The target was a DUF4369 domain-containing protein from Mucilaginibacter, possibly a single domain of it: MKRYKFFCIAALLLLCVQARAQYLSDYTGRPYYLKTNDGIQGSELLTDNWLKGTVDFANGKTANAILNYNVYGDELLFKSPQDSSVQAFVDPVKSFSIKGITLEGSDQTDMNFSNGFPAVDDQTAKTFYQVVGDGKVKLLHYYKKKVQESTGFASQVTTKTFITATSYYLFADNKMTKIKPSQKTILAALSDKADKIQEYVKANKVDFKSDAALAKLFSYYSSL

The starting design was an 82-residue minibinder: QQYFDEDVDFEEELILKQRFQRQYQDYSGSQENLDFEFDDEELKILKYFYRQQQQGGYGDPRMRQLFLQFFQAQIQKYQQQQ

The two are predicted to dock like this:
Amino acid sequence: MKRYKFFCIAALLLLCVQARAQYLSDYTGRPYYLKTNDGIQGSELLTDNWLKGTVDFANGKTANAILNYNVYGDELLFKSPQDSSVQAFVDPVKSFSIKGITLEGSDQTDMNFSNGFPAVDDQTAKTFYQVVGDGKVKLLHYYKKKVQESTGFASQVTTKTFITATSYYLFADNKMTKIKPSQKTILAALSDKADKIQEYVKANKVDFKSDAALAKLFSYYSSL
Amino acid sequence: QQYFDEDVDFEEELILKQRFQRQYQDYSGSQENLDFEFDDEELKILKYFYRQQQQGGYGDPRMRQLFLQFFQAQIQKYQQQQ
């Protein structure tokens, strides 16, 4: 009788600890309103699906969440696990990673984002860039969308649409330089290893329009 | 009328391609995304038409006809490369 009551009390205490831990999240969210809901065609978001990812907060804490990135508003978003509402993190984020999925063939790539780079153009130290190439010289991909109003020449219908206005930056020696990702600009940036980089580019027929190909090139550069 | 900005930077090229893609979808009724490629001269032509559209739209029938001719030429070029 008394041992049975003790086990029941212990089981109830374990359930309360689990419920309390689930309630005490390491991060706080605020509601976020998507402009897609204002009748703008396309998407303000980086990805079509909300994807698993990791978040590194500026205070040193980490979290796992279902993420997307609002490239129009420059805001990392998550789906609330409680009600699936779209929220933004209240706590400052230093970096995050979103797992990518290719449906055919199952090519999976992680997209790694960081802020804290020097201000350039309209961006600040809080702006997130995808780190495509890492190392002594970094290749950064800045995702940006704008709202553009246009009229179809055939239909004469006027619509508002999210458009991509992406750009690339090289980060070296604490300096941000806006570039067009081409063989000429990339070879100039990697000029201390130019002979080997030129050989690699020729042997692998590097597609300078492909972030995946550029990531491999920068990985090779860093191995030299 | 000035053909003032002959050079097209990377961000501007991307905007012009997307604008062309939307015109294709409007014309065809398809939601298909085609990977149109443009040389430097074609990008300057796109920039010119975009500027004209911003300054008064295509109220001028001759300007719309010129764009249509360029537009159809680009679709034909794409189809021949496939």

The site ran along the target's strands from about K144 to Y168, taking in a loop at F153, A154 and S155 and a patch around K178, K180 and P181. The binder's first helix lay along this surface, while its second and third helices and the loop between them approached the F153 end. Residues numbered up to 82 here are the binder's, and higher numbers are the target's.

All structures and effects on binding came from computation, with nothing measured in the laboratory. Each variant was made from, and compared with, the current lead, which at first was the starting design.

## Variant 1: R22->Q

R22, in the first helix, hydrogen-bonded to target Q148 and rested against T161. Glutamine was predicted to leave binding about the same and was not kept. It only grazed S150, T161 and I163, suggesting that the arginine's contacts contributed little.

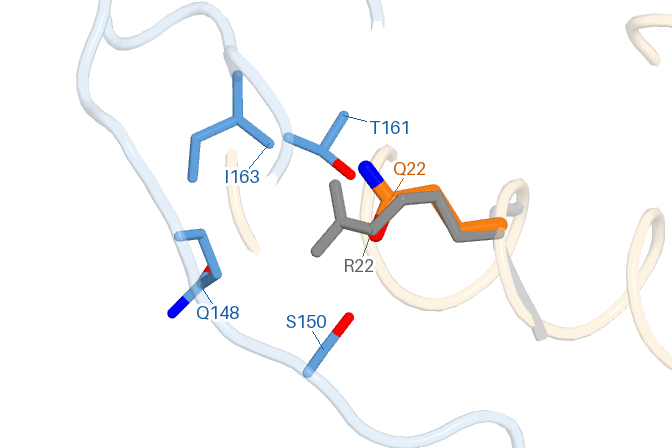
R22->Q beside target Q148, S150, T161 and I163, with the old side chain gray, the new one orange and target residues blue. Only one of the repeated predictions is pictured each time, with dashes for its possible hydrogen bonds; the description keeps to bonds found in a majority of the models.

## Variant 2: R22->H

The same arginine, with its contacts to Q148 and T161, was next replaced by histidine. Predicted binding hardly moved, and R22 stayed. Histidine retained the T161 contact, and binder R64 gained a hydrogen bond to the F153 backbone. Position 22 apparently did not need a long, positively charged side chain.

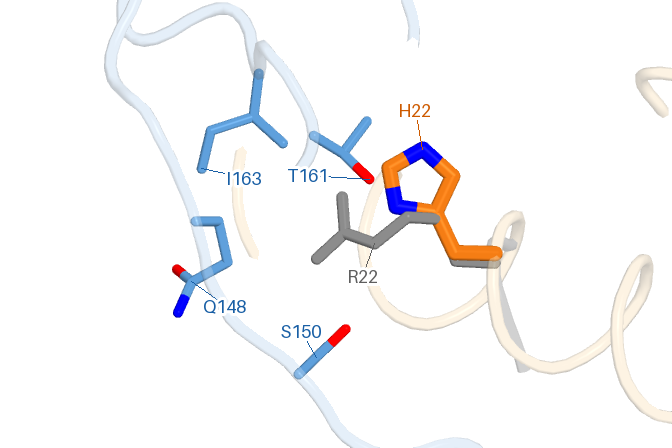
R22->H beside target Q148, S150, T161 and I163.

## Variant 3: D26->N

D26, in the first helix, lay against target G152 and S155 and hydrogen-bonded to the backbone of A154 and S155 and to the S155 side chain. The mutation was predicted to weaken binding greatly and was dropped. The complex could not be modelled reliably. Asparagine is similar in size but exchanges an oxygen for a hydrogen-bond donor and loses the charge, which probably suited the loop's backbone NH groups poorly.

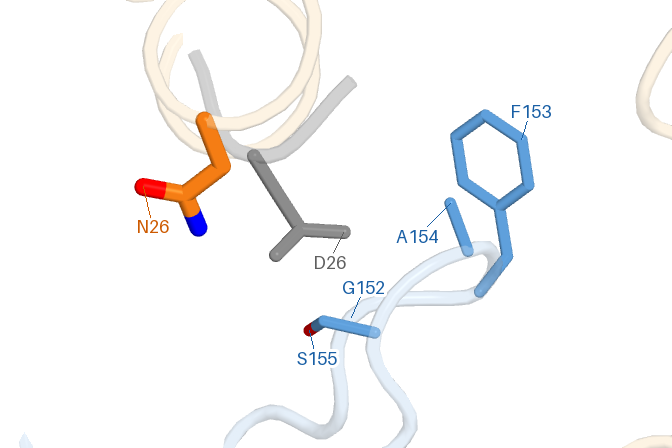
D26->N at target G152, F153, A154 and S155.

## Variant 4: F71->N

F71, in the third helix, had no consistent contact with the target. Asparagine there was predicted to weaken binding, so phenylalanine remained. The variant's placement was uncertain, and direct contacts did not explain the loss. The ring may have supported the packing of the binder's helices, a job for which a small polar residue is ill suited.

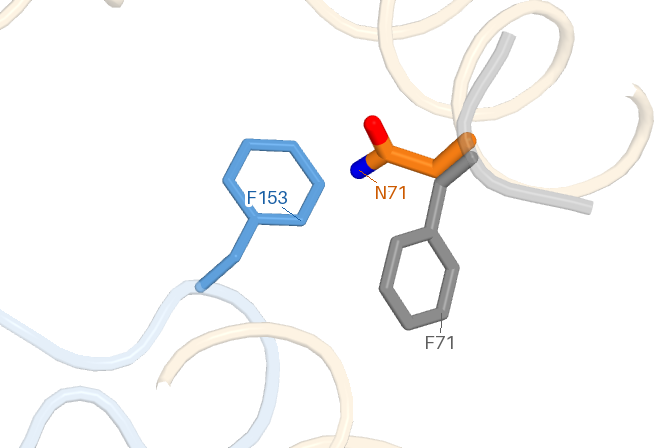
F71->N near target F153.

## Variant 5: E11->W

E11, in the first helix, formed salt bridges with target K146 and K178 and touched A165. With tryptophan, predicted binding was far weaker, and the mutation was discarded. No dependable binding arrangement emerged. The charge was gone and the large ring may have crowded the strand, two effects that this variant alone could not separate.

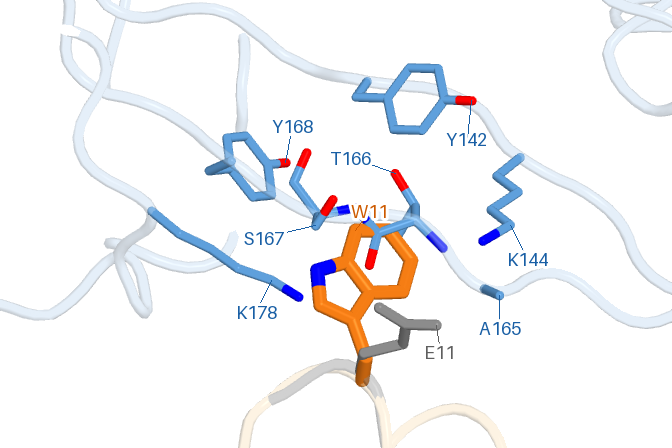
E11->W, overlaid on the earlier design's pose, near target K144, A165, S167 and K178.

## Variant 6: L14->Q

L14, in the first helix, sat against target T164 and T166. Glutamine was predicted to strengthen binding, and this variant became the current lead.

Q14 still touched T166 and now hydrogen-bonded to both its backbone and its side chain. Elsewhere, binder Y27 met F153, while D26 lost its packing against S155. The likely lesson is that a threonine-rich strand offers polar groups that an amide can pair with and a leucine can only cover.

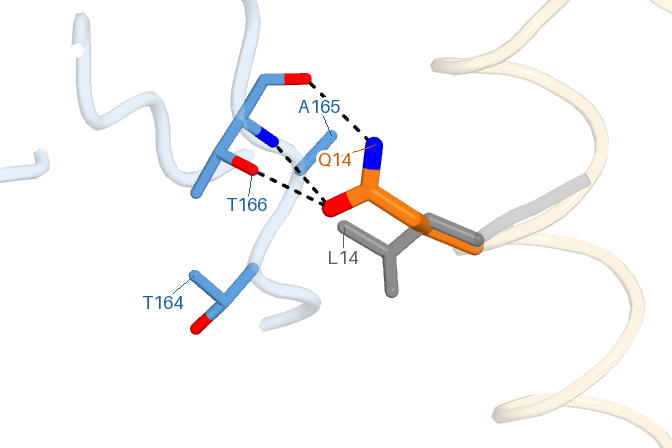
L14->Q beside target T164, A165 and T166.

## Variant 7: E11->V

In the current lead, E11 paired with target K146 and touched A165. Valine made no appreciable difference to predicted binding and was not adopted. It kept the A165 contact without the salt bridge. Among other shifts, R22 gained a hydrogen bond to Q148 and Q14 lost one to the T166 side chain. The charge thus seemed dispensable, pointing to bulk as the trouble with tryptophan.

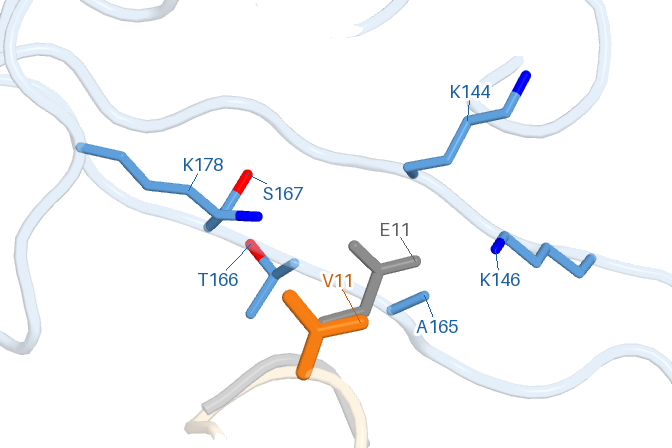
E11->V near target K144, K146, A165 and K178.

## Variant 8: F10->Y

F10, in the first helix, nestled against target Y168, K180 and P181. Tyrosine was predicted to bind about equally well, leaving the current lead in place. Its ring met the same residues, and the added hydroxyl appeared to offer nothing further.

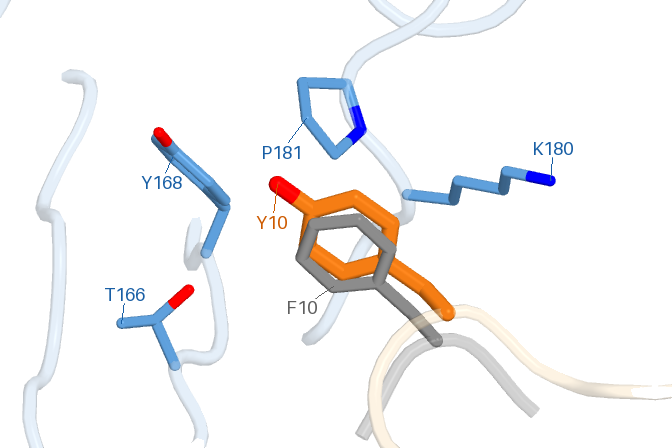
F10->Y beside target Y168, K180 and P181.

## Variant 9: D26->S

D26 still touched target G152 and hydrogen-bonded to A154 and S155. Shortening it to serine was predicted to weaken binding, and aspartate was retained. The modelled complex was too uncertain to read contacts from. Together with asparagine, this suggested that the loop needed a carboxylate and that polarity alone was insufficient.

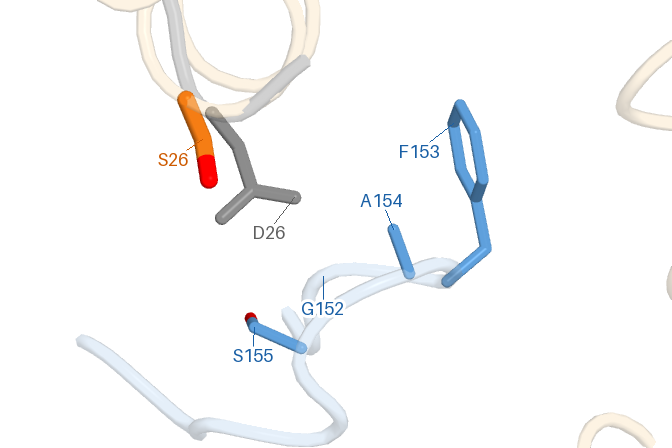
D26->S at target G152, F153, A154 and S155.

## Variant 10: E11->L

Leucine next took the place of E11, the partner of target K146 and A165. A large loss of binding was predicted, and the variant was set aside. It could not be placed on the target with confidence. Since valine was tolerated, lost charge was an unlikely sole cause. Leucine branches farther from the backbone and, like tryptophan, may have put nonpolar bulk where it did not fit.

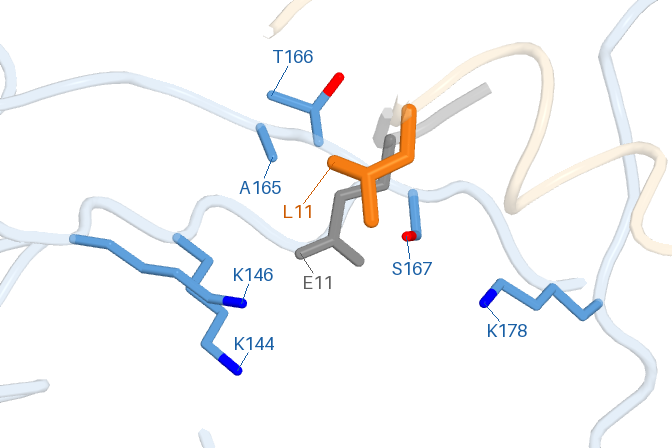
E11->L near target K144, K146, A165 and K178.

## Variant 11: F10->D

This mutation replaced the ring lying against target Y168, K180 and P181 with a short acid. Computed binding stayed level, and F10 was kept. D10 touched K180 and formed a salt bridge with it, and E11 gained one with K144, while Q14 and I15 lost some packing. Charge pairing plausibly offset the lost nonpolar contact.

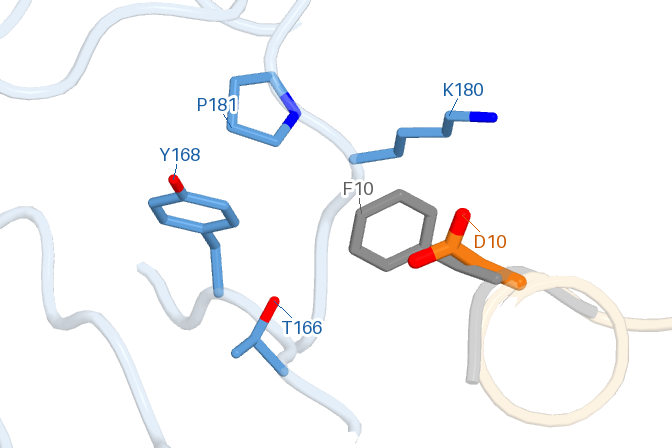
F10->D beside target Y168, K180 and P181.

## Variant 12: L68->V

L68, in the third helix, leaned on target F153. The change to valine was predicted to be neutral for binding and was not carried forward. The shorter side chain still reached F153, which probably sufficed.

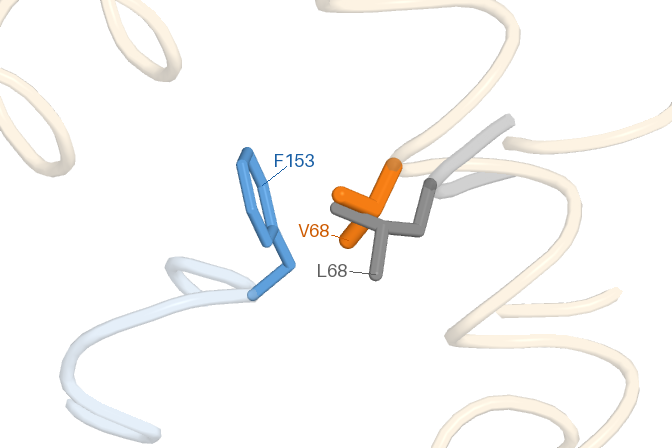
L68->V beside target F153.

## Variant 13: F67->H

Neighboring F67 also contacted target F153. Histidine left predicted binding much as it was, so the current lead stood. H67 met F153 too. R22 and D26 gained hydrogen bonds, while Q23 lost one and Q14 and Y27 lost packing. A smaller, more polar ring seemed adequate, though these shifts may also have balanced out.

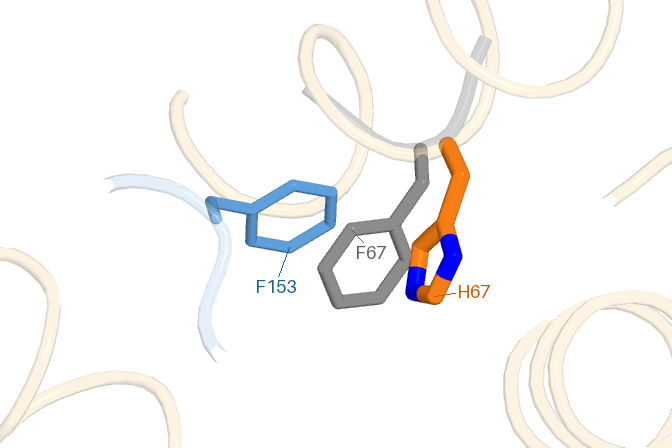
F67->H beside target F153, with the old binder overlaid on the new pose.

## Variant 14: L68->R

L68, still against target F153, was then changed to arginine. Neither a clear gain nor a clear loss of binding was predicted, and leucine stayed. R68 maintained the contact, perhaps through the nonpolar part of its side chain. As with valine, touching F153 seemed to matter more than residue identity.

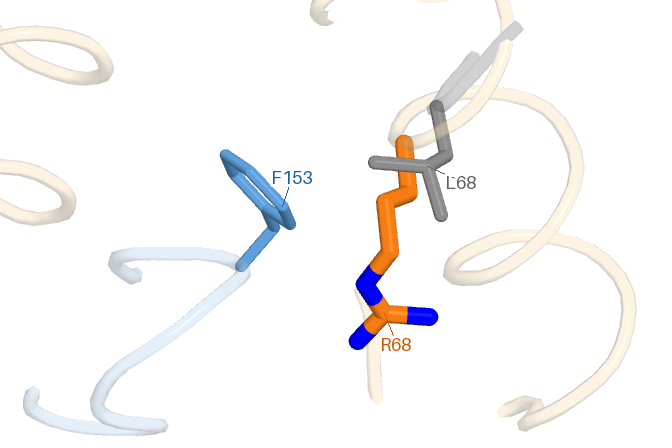
L68->R beside target F153.

## Variant 15: R19->F

R19, in the first helix, had hydrogen-bonded to target Q148 at the start but only brushed Q148, E149 and S150 in the current lead. Phenylalanine was predicted to strengthen binding greatly, and it joined Q14 in the current lead.

F19 itself made only light contact with Q148 and S150, while binder Q53 gained packing against S150 and R64 against Q156. These contacts did not fully explain so large an effect. Possibly the ring removed a poorly paired charge from the interface and let the other helices settle closer.

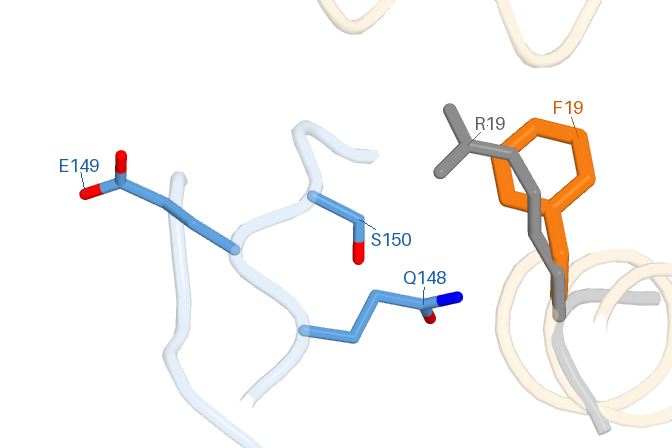
R19->F beside target Q148, E149 and S150.

## Variant 16: E13->H

E13, in the first helix, had begun in a salt bridge with target K180 but by now scarcely reached it. Predicted binding was essentially unchanged with histidine, which was not kept. H13 had no persistent target contact, and R64 lost its contact with Q156. The position appeared peripheral.

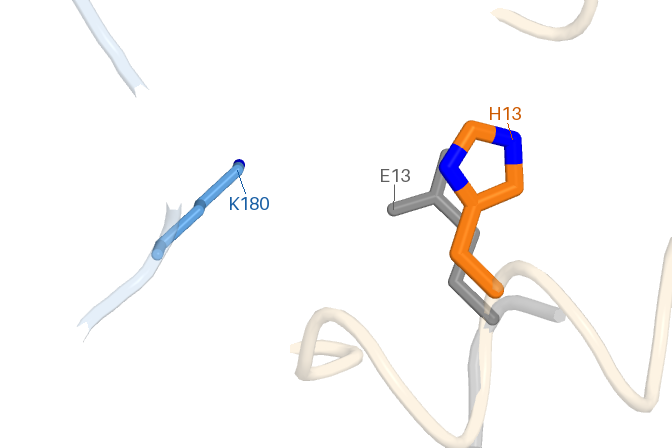
E13->H near target K180.

## Variant 17: Q23->T

Q23, in the first helix, hydrogen-bonded to the backbone of target T151 and F153 and lay against F153. Threonine was predicted to weaken binding sharply and was rejected. T23 only skimmed F153, and the contacts of Y27 with F153 and A154 and of R64 with Q156 disappeared, although E11 and D26 gained others. Threonine was probably too short to reach the backbone groups that glutamine bridged.

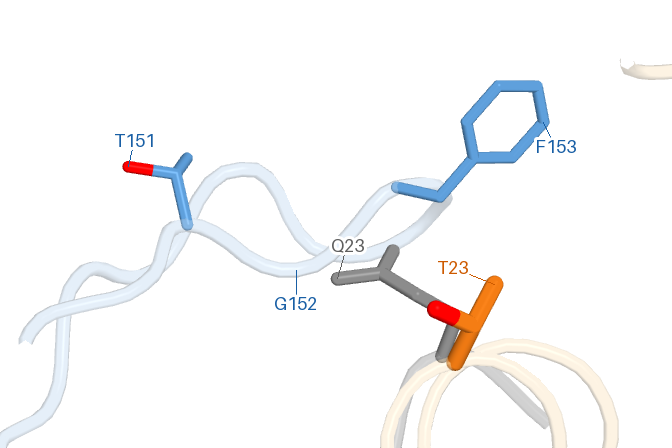
Q23->T at target T151, G152 and F153.

## Variant 18: Y58->F

Y58, in the loop between the second and third helices, rested on target F153. Removing its hydroxyl was predicted to strengthen binding, and the mutation was carried forward. F58 kept the ring contact, its backbone hydrogen-bonded to Q156, and D26 regained packing against S155. Because the new bond came from the backbone, the benefit may have reflected a small repositioning of the binder's loop.

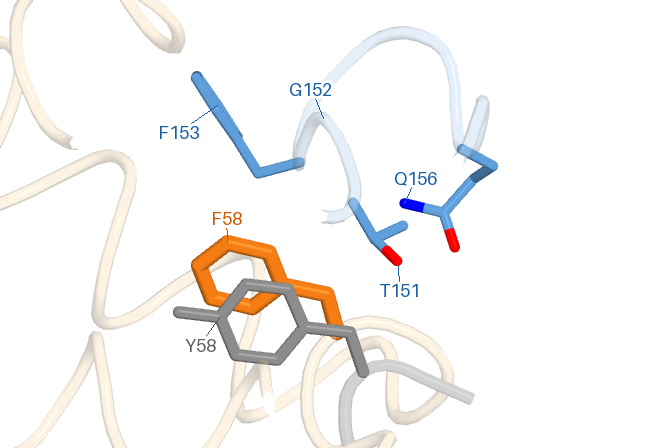
Y58->F near target T151, G152, F153 and Q156.

## The resulting design

The best design combined L14->Q, R19->F and Y58->F and was predicted to bind far more strongly than the start, with a confidently modelled interface: QQYFDEDVDFEEEQILKQFFQRQYQDYSGSQENLDFEFDDEELKILKYFYRQQQQGGFGDPRMRQLFLQFFQAQIQKYQQQQ

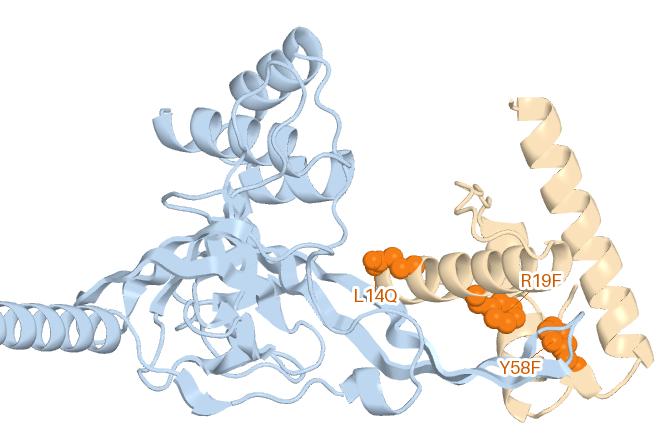
The whole final complex, with the target pale blue, the binder pale orange and side chains that differ from the start as orange spheres.

## What this target wants from a binder

The predictions favored polar side chains able to reach the target's backbone: aspartate at 26 for A154 and S155, glutamine at 23 for T151 and F153, and glutamine at 14 for T166. Q18 and Q53 made similar bonds but were not varied.

They also favored phenylalanine at 19, which lay against S150 in the final model, and at 58, beside F153. Binder Y27, F67, L68 and F71 completed the cluster around that target ring. Positions 10, 13, 22, 67 and 68 tolerated the replacements tried, without predicted gain.

The changes to avoid, by these predictions, were removing the carboxylate at 26, shortening Q23, making F71 small and polar, and placing a nonpolar side chain larger than valine at 11.